Substitutions in a minibinder against a bacterial rhodanese domain

The target is a bacterial rhodanese domain-containing protein, possibly one domain of a longer chain.

Target sequence: MVARKTIDELLAQARAGLVRVGPHEARDAIRGGALLIDIRSESQRAADGIVPDAIWFARNVLEWRCDPSCEARDDRVGGLERRLIVMCDAGYQSSLGAATLQQLGFASATDLVGGFQAWRAAGLQVAALVETSETR

Starting binder, 78 residues: GKSVDEFAEMFVEAMQASDEAMRAVLREAKASGLSLIDVFARGVVLLEESAEELGLSESQQFKAELKMREIRLEVQAE

Here is the predicted structure of the unmutated complex.
């Protein structure tokens, strides 16, 4: 019988391969060309706001929006050498997402420690989610 | 008045006590004109930074943060 793992063990394993960044490090990395990817749900974004410089790929589509071989890939992701920083709400699910992106070939993929909440707590720029017919 | 940081500390302490203690802290913060979103964000960070000291596993932190968010949304809607 294959031994099961707990979610805490899966997070620890995912994080072992990540060079995780805090909010100020992430902001500096974005200014240097890294891509911040918000994977939070639409309801979380509506309730708490967004990071204006982030792109949004909900967690359930993240890998398909990033994989270079996928027809659904978003061109904004760039090449495999680009630093992708995954942001969830509080820094849990994003570690799993980032580890999977490394398996897709994004060797520098990582996640934001503490997620959106840490970004906001650090006083970094946020904005309200505005729903329009011109949503990109 | 109390700062967002002071309310965040109170919020985390209240989280260990009861749901009603959390509501009371957030109602006071709201009555003081402070952003409950900011108090929550600072509280989540404080909880995660204090987790080892508080003896919380990551799963227990996640559970606490779900409850803190639920209570924040409840009070915010009042």

The target's site combines helical residues, including Asp8, Leu11, Arg15, Gln44, Asp48, Tyr92, Gln117, Ala118, Arg120 and Ala121, with loop residues Asp89, Ala90, Val113 and Gly114. The binder faces it with helices 3 and 4. All structures and binding outcomes here are computed, not measured. Each candidate is built from and compared with the incumbent, the best design so far, and substitutions always refer to the binder.

1. The p.Glu48Tyr/p.Glu58Asp variant is predicted to bind about as tightly as the incumbent, which stays. Binder position 48, on helix 3, trades a hydrogen bond to target Tyr92 for packing against target Val113 and Gly114. On helix 4, Asp58 keeps the salt bridge to target Arg15 and adds contact with target Leu11. Gains and losses may cancel.

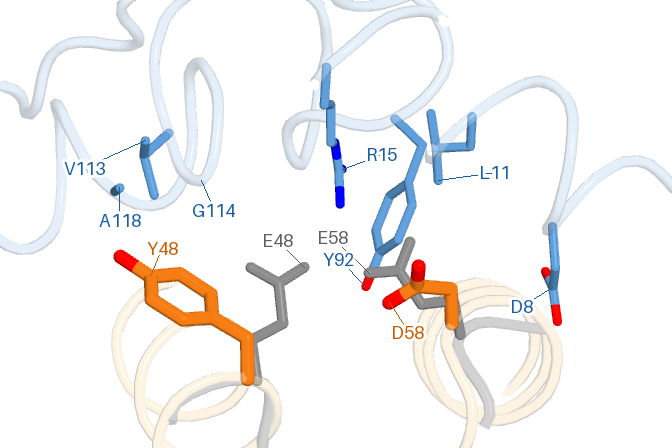
p.Glu48Tyr/p.Glu58Asp with target Leu11, Arg15, Tyr92, Val113 and Gly114; old side chains are gray, new ones orange and target residues blue. In every panel, a dashed line is a polar contact in that particular model; a bond that most other predictions lack is treated as absent in the text.

2. With p.Ile37Met/p.Phe40Tyr/p.Glu48Ser, the complex is expected to be less stable. On helix 3, Met37 reaches target Asp48 as well as Arg120, and Tyr40 preserves packing on target Gln117. The short Ser48 loses the hydrogen bond to target Tyr92, while binder Arg69 loses its salt bridge to target Asp89. Either loss could contribute.

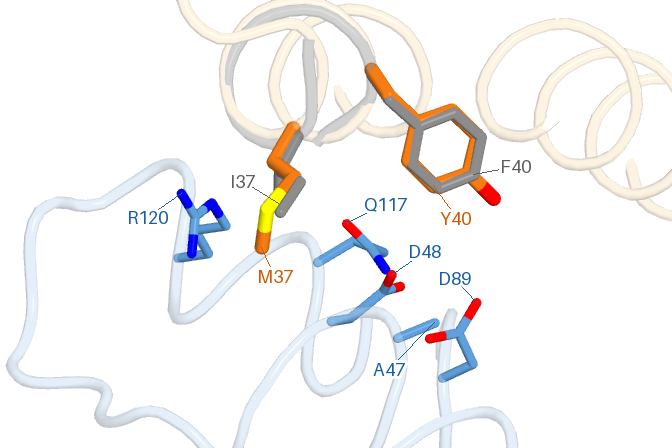
p.Ile37Met/p.Phe40Tyr with target Asp48, Gln117 and Arg120.

3. Modelling estimates that p.Arg42Tyr leaves binding essentially unchanged, and it is not kept. Both helix 3 side chains rest against target Ala121, but only arginine hydrogen-bonds to its backbone. That bond therefore seems dispensable.

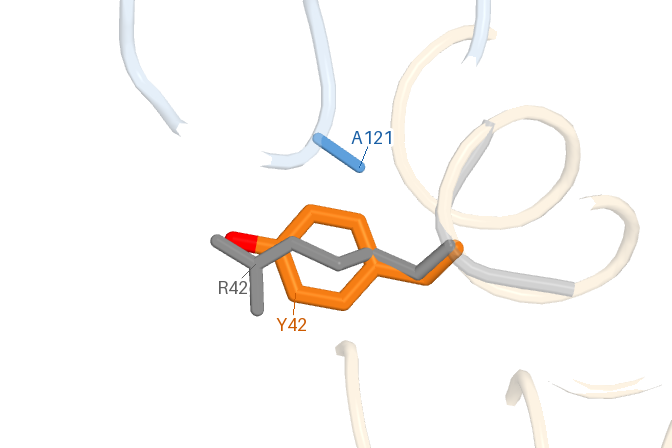
p.Arg42Tyr with target Ala121.

4. The p.Glu58Arg/p.Ser59Asn variant is predicted to bind far less tightly. Originally, binder Glu58 pairs with target Arg15, and binder Ser59 hydrogen-bonds to target Asp8 through both backbone and side chain. The candidate has no reliable pose, so charge repulsion from Arg15 and a poor asparagine fit are only possible explanations.

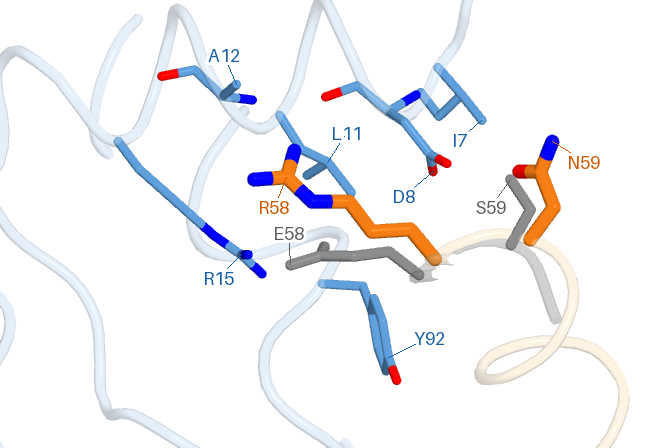
p.Glu58Arg/p.Ser59Asn laid onto the earlier design's pose, with target Asp8, Leu11 and Arg15.

5. If the binder acquires p.Ile37Met/p.Glu48Lys/p.Arg69Asn, the modelled complex becomes much less stable. Met37 again adds contact with target Asp48, and Lys48 hydrogen-bonds to target Tyr92 and the Ala90 backbone. On helix 4, however, the short, neutral Asn69 gives up arginine's salt bridges to target Asp48 and Asp89. That is the likeliest cost, though it is not isolated.

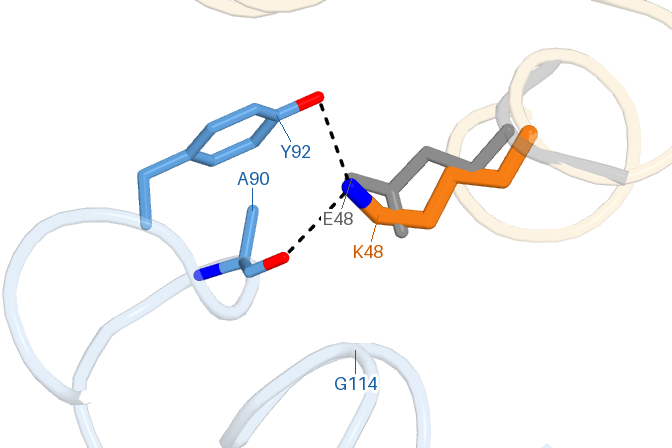
p.Glu48Lys with target Ala90, Tyr92 and Gly114.

6. The estimate for p.Glu65Ala/p.Arg69Lys/p.Leu73Val, all on helix 4, is greatly diminished binding. Lys69 retains both salt bridges, but Ala65 loses glutamate's packing and hydrogen bond with target Tyr92, and Val73 loses a marginal contact with target Ala47. Binder Gln61 picks up a bond to Tyr92. Keeping the positive charge is apparently not enough when its neighbours shrink.

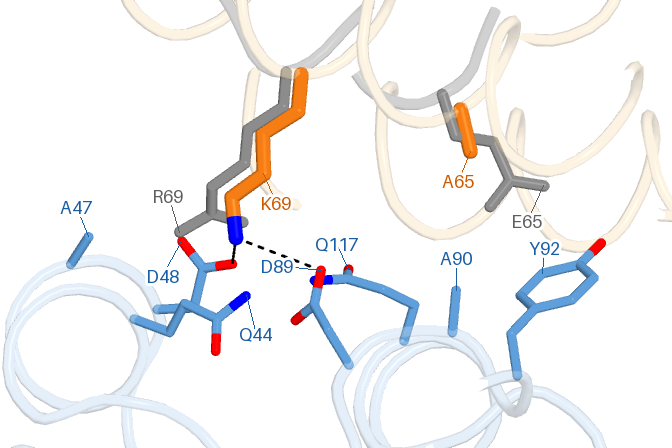
p.Glu65Ala/p.Arg69Lys with target Asp48, Asp89 and Tyr92.

7. The p.Arg42Met/p.Ser59Thr complex is predicted to be weaker than the incumbent's. Met42 only grazes target Ala121, losing the backbone bond and most of the packing. Thr59 keeps both hydrogen bonds to target Asp8. Reduced packing or threonine's extra methyl could be responsible.

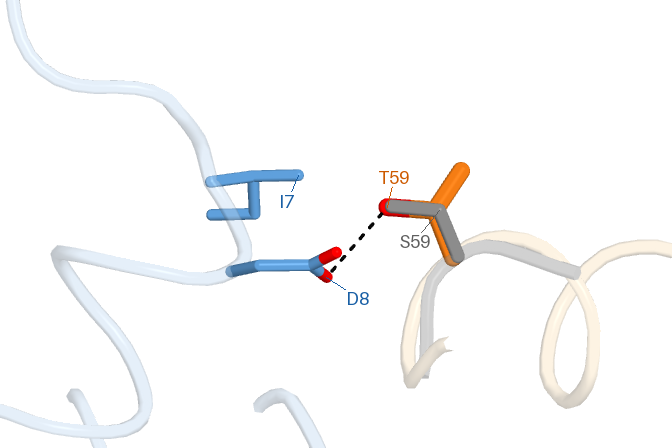
p.Ser59Thr with target Ile7 and Asp8.

8. Given p.Glu58Asp alone, the complex is expected to be more stable, and this becomes the incumbent. The shorter acid still pairs with target Arg15 and still lies near the like-charged target Asp8, so the contacts do not explain the gain. In hindsight, Tyr48 may have masked this benefit in candidate 1.

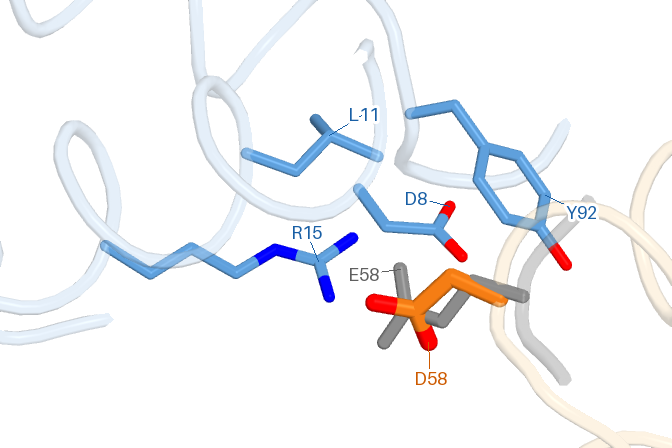
p.Glu58Asp with target Asp8, Leu11 and Arg15.

9. Modelling suggests that p.Ile37Pro/p.Val44Ala/p.Glu65His boosts binding, and all three carry forward. On helix 3, Pro37 largely withdraws from target Arg120, while Ala44 still packs on target Gln117. His65 leaves target Tyr92 to binder Gln61, instead hydrogen-bonding to target Asp89 and packing on Ala90. Removing an acid near Asp89 plausibly helps. The gain comes despite three lost binder-to-target links: Glu48 to Tyr92, Asp58 to Arg15 and Arg69 to Asp89.

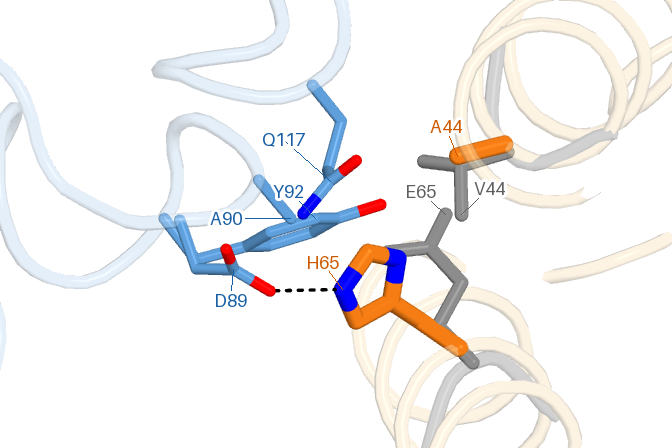
p.Val44Ala/p.Glu65His with target Asp89, Ala90, Tyr92 and Gln117.

10. The p.His65Tyr variant is predicted to bind less tightly. Tyrosine keeps histidine's contacts with target Asp89 and Ala90 and adds packing on Asp89, but binder Arg69 loses its salt bridge to target Asp48. The larger ring may disturb this neighbour one helical turn away.

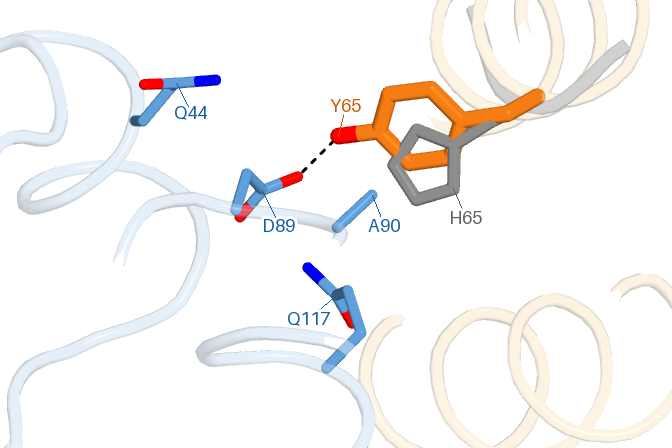
p.His65Tyr with target Gln44, Asp89, Ala90 and Gln117.

11. With p.Leu46Ala/p.Phe62Trp, the computed complex is more stable, making this the incumbent. Helix 3 position 46 has no lasting target contact before or after. On helix 4, Trp62 offers target Tyr92 a broader ring than phenylalanine. Binder His65 and Arg69 also gain packing on target Gln117 and Gln44, respectively. Tryptophan is the more obvious contributor, but Ala46 could act indirectly.

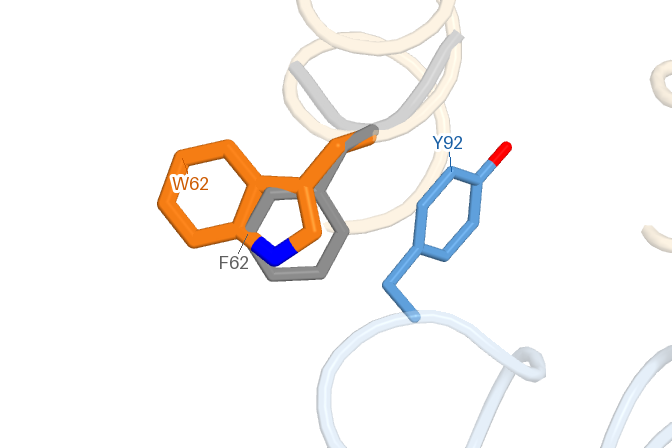
p.Phe62Trp with target Tyr92.

12. Modelling estimates that p.Ala41Gly sharply diminishes binding. The helix 3 alanine nestles against target Gln117, Arg120 and Ala121, whereas glycine only brushes Gln117 and Ala121. Binder Arg69 also loses target Gln44 and Asp48. That single methyl probably seats the helix, and glycine's flexibility may add to the cost.

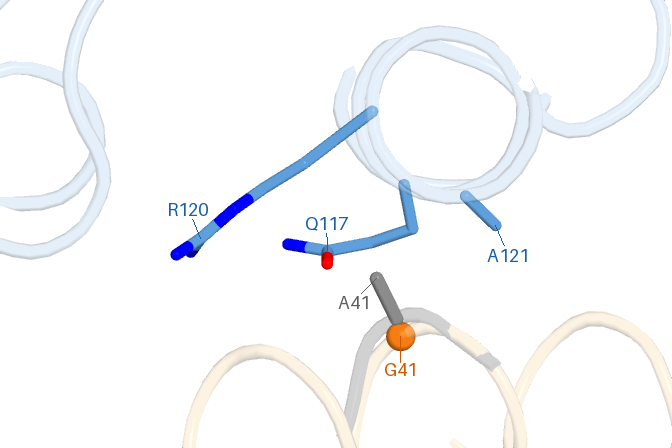
p.Ala41Gly with target Gln117, Arg120 and Ala121.

13. The p.Ala41Ser/p.Arg72Lys variant is predicted to bind less tightly than the incumbent. Ser41 still packs on target Arg120 and Ala121, but hydrogen-bonds to Gln117 instead of packing there. On helix 4, Lys72 preserves the salt bridge to target Asp48. A hydroxyl may suit the snug spot poorly, or lysine may pair less effectively.

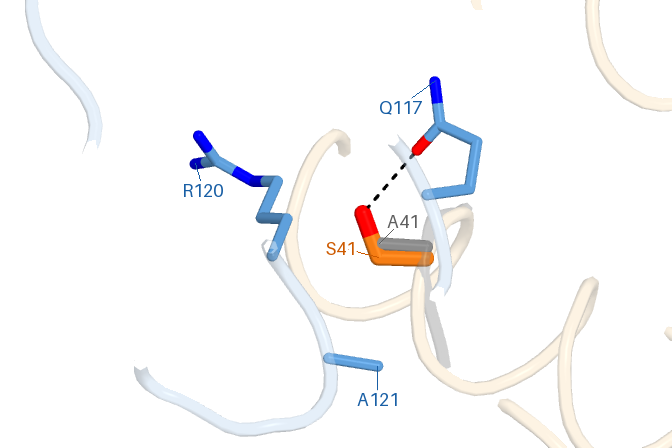
p.Ala41Ser with target Gln117, Arg120 and Ala121.

14. Assuming p.Asp38Glu/p.Glu48Arg, the complex is expected to be about as stable as before, so the incumbent stays. On helix 3, Glu38 loses aspartate's salt bridge to target Arg120, while Arg48 turns faint contact with target Val113 and Gly114 into packing. These effects may offset each other, or both may be small.

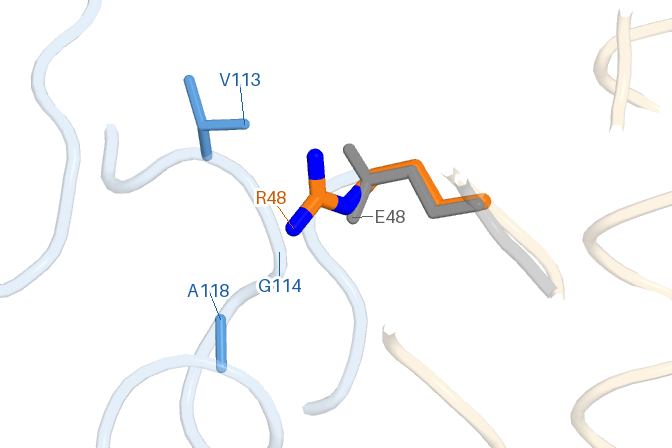
p.Glu48Arg with target Val113, Gly114 and Ala118.

15. The estimate for p.Asp38Phe/p.Asp58Asn is reduced binding. Phe38 replaces the salt bridge with packing on target Arg120 and Ala121. Asn58 removes the like-charge pairing with target Asp8 and packs on target Leu11 and Tyr92. However, binder Ala41 and Ala44 stop packing on target Gln117, and binder Arg72 now lies near the like-charged target Arg120. The bulky ring may shift helix 3.

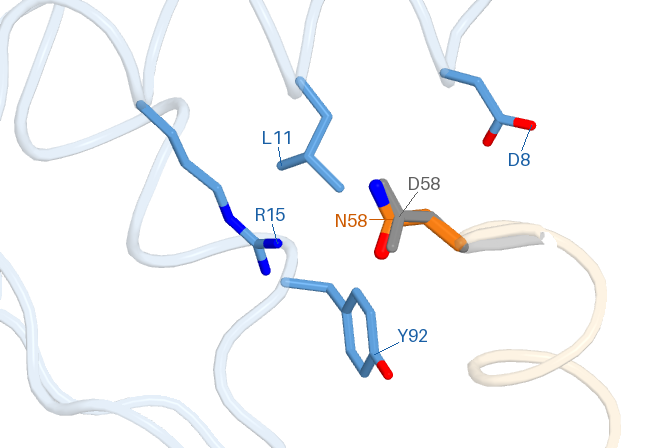
p.Asp58Asn with target Asp8, Leu11, Arg15 and Tyr92.

16. The p.Asp58Glu/p.Trp62Phe variant is predicted to bind less tightly. Glu58 regains the salt bridge to target Arg15 and hydrogen-bonds to target Tyr92. Phe62 still packs on Tyr92, but binder His65 loses target Gln117. The double reversal agrees with candidates 8 and 11 without separating the two effects.

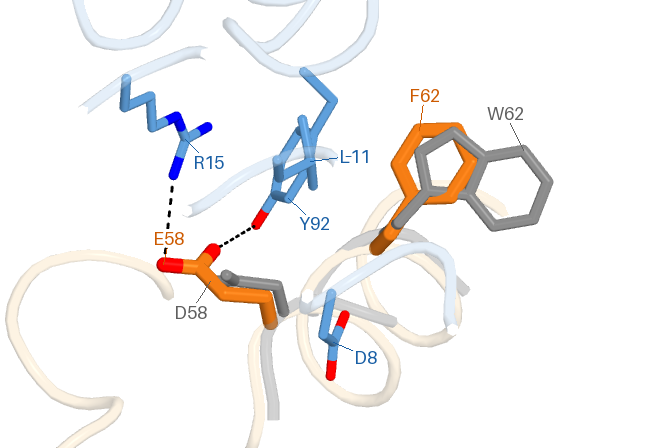
p.Asp58Glu/p.Trp62Phe with target Asp8, Leu11, Arg15 and Tyr92.

The best design overall is candidate 11, carrying p.Ile37Pro/p.Val44Ala/p.Leu46Ala/p.Glu58Asp/p.Phe62Trp/p.Glu65His. It has a confidently modelled interface and is predicted to bind far better than the start.

Final sequence: GKSVDEFAEMFVEAMQASDEAMRAVLREAKASGLSLPDVFARGAVALEESAEELGLSDSQQWKAHLKMREIRLEVQAE

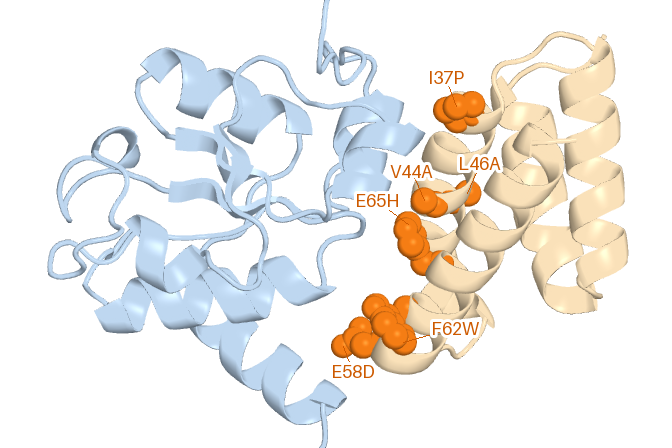
The whole final complex, with the target pale blue, the binder pale orange and side chains that differ from the start as orange spheres.

On binder helix 3, the predictions favor alanine at 41, fitted against target Gln117, Arg120 and Ala121. Binder Phe40, Ala44 and Val45 supply packing on target Gln117 and Ala118, and binder Asp38 pairs with target Arg120. Binder position 42 accepts arginine or tyrosine, both of which pack on target Ala121.

On helix 4, they favor aspartate over glutamate at 58, serine at 59 for target Asp8, and Gln61 with a broad aromatic at 62 for target Tyr92. Histidine at 65 suits target Asp89 and Ala90, and arginines at 69 and 72 complement target Asp48. Several of these preferences rest on grouped substitutions.

The clearest things to avoid are glycine at binder position 41 and tyrosine at 65. Combinations that put a positive charge at 58, remove it from 69 or cut 65 back to alanine also fare badly in the predictions, although none of those changes is tested alone.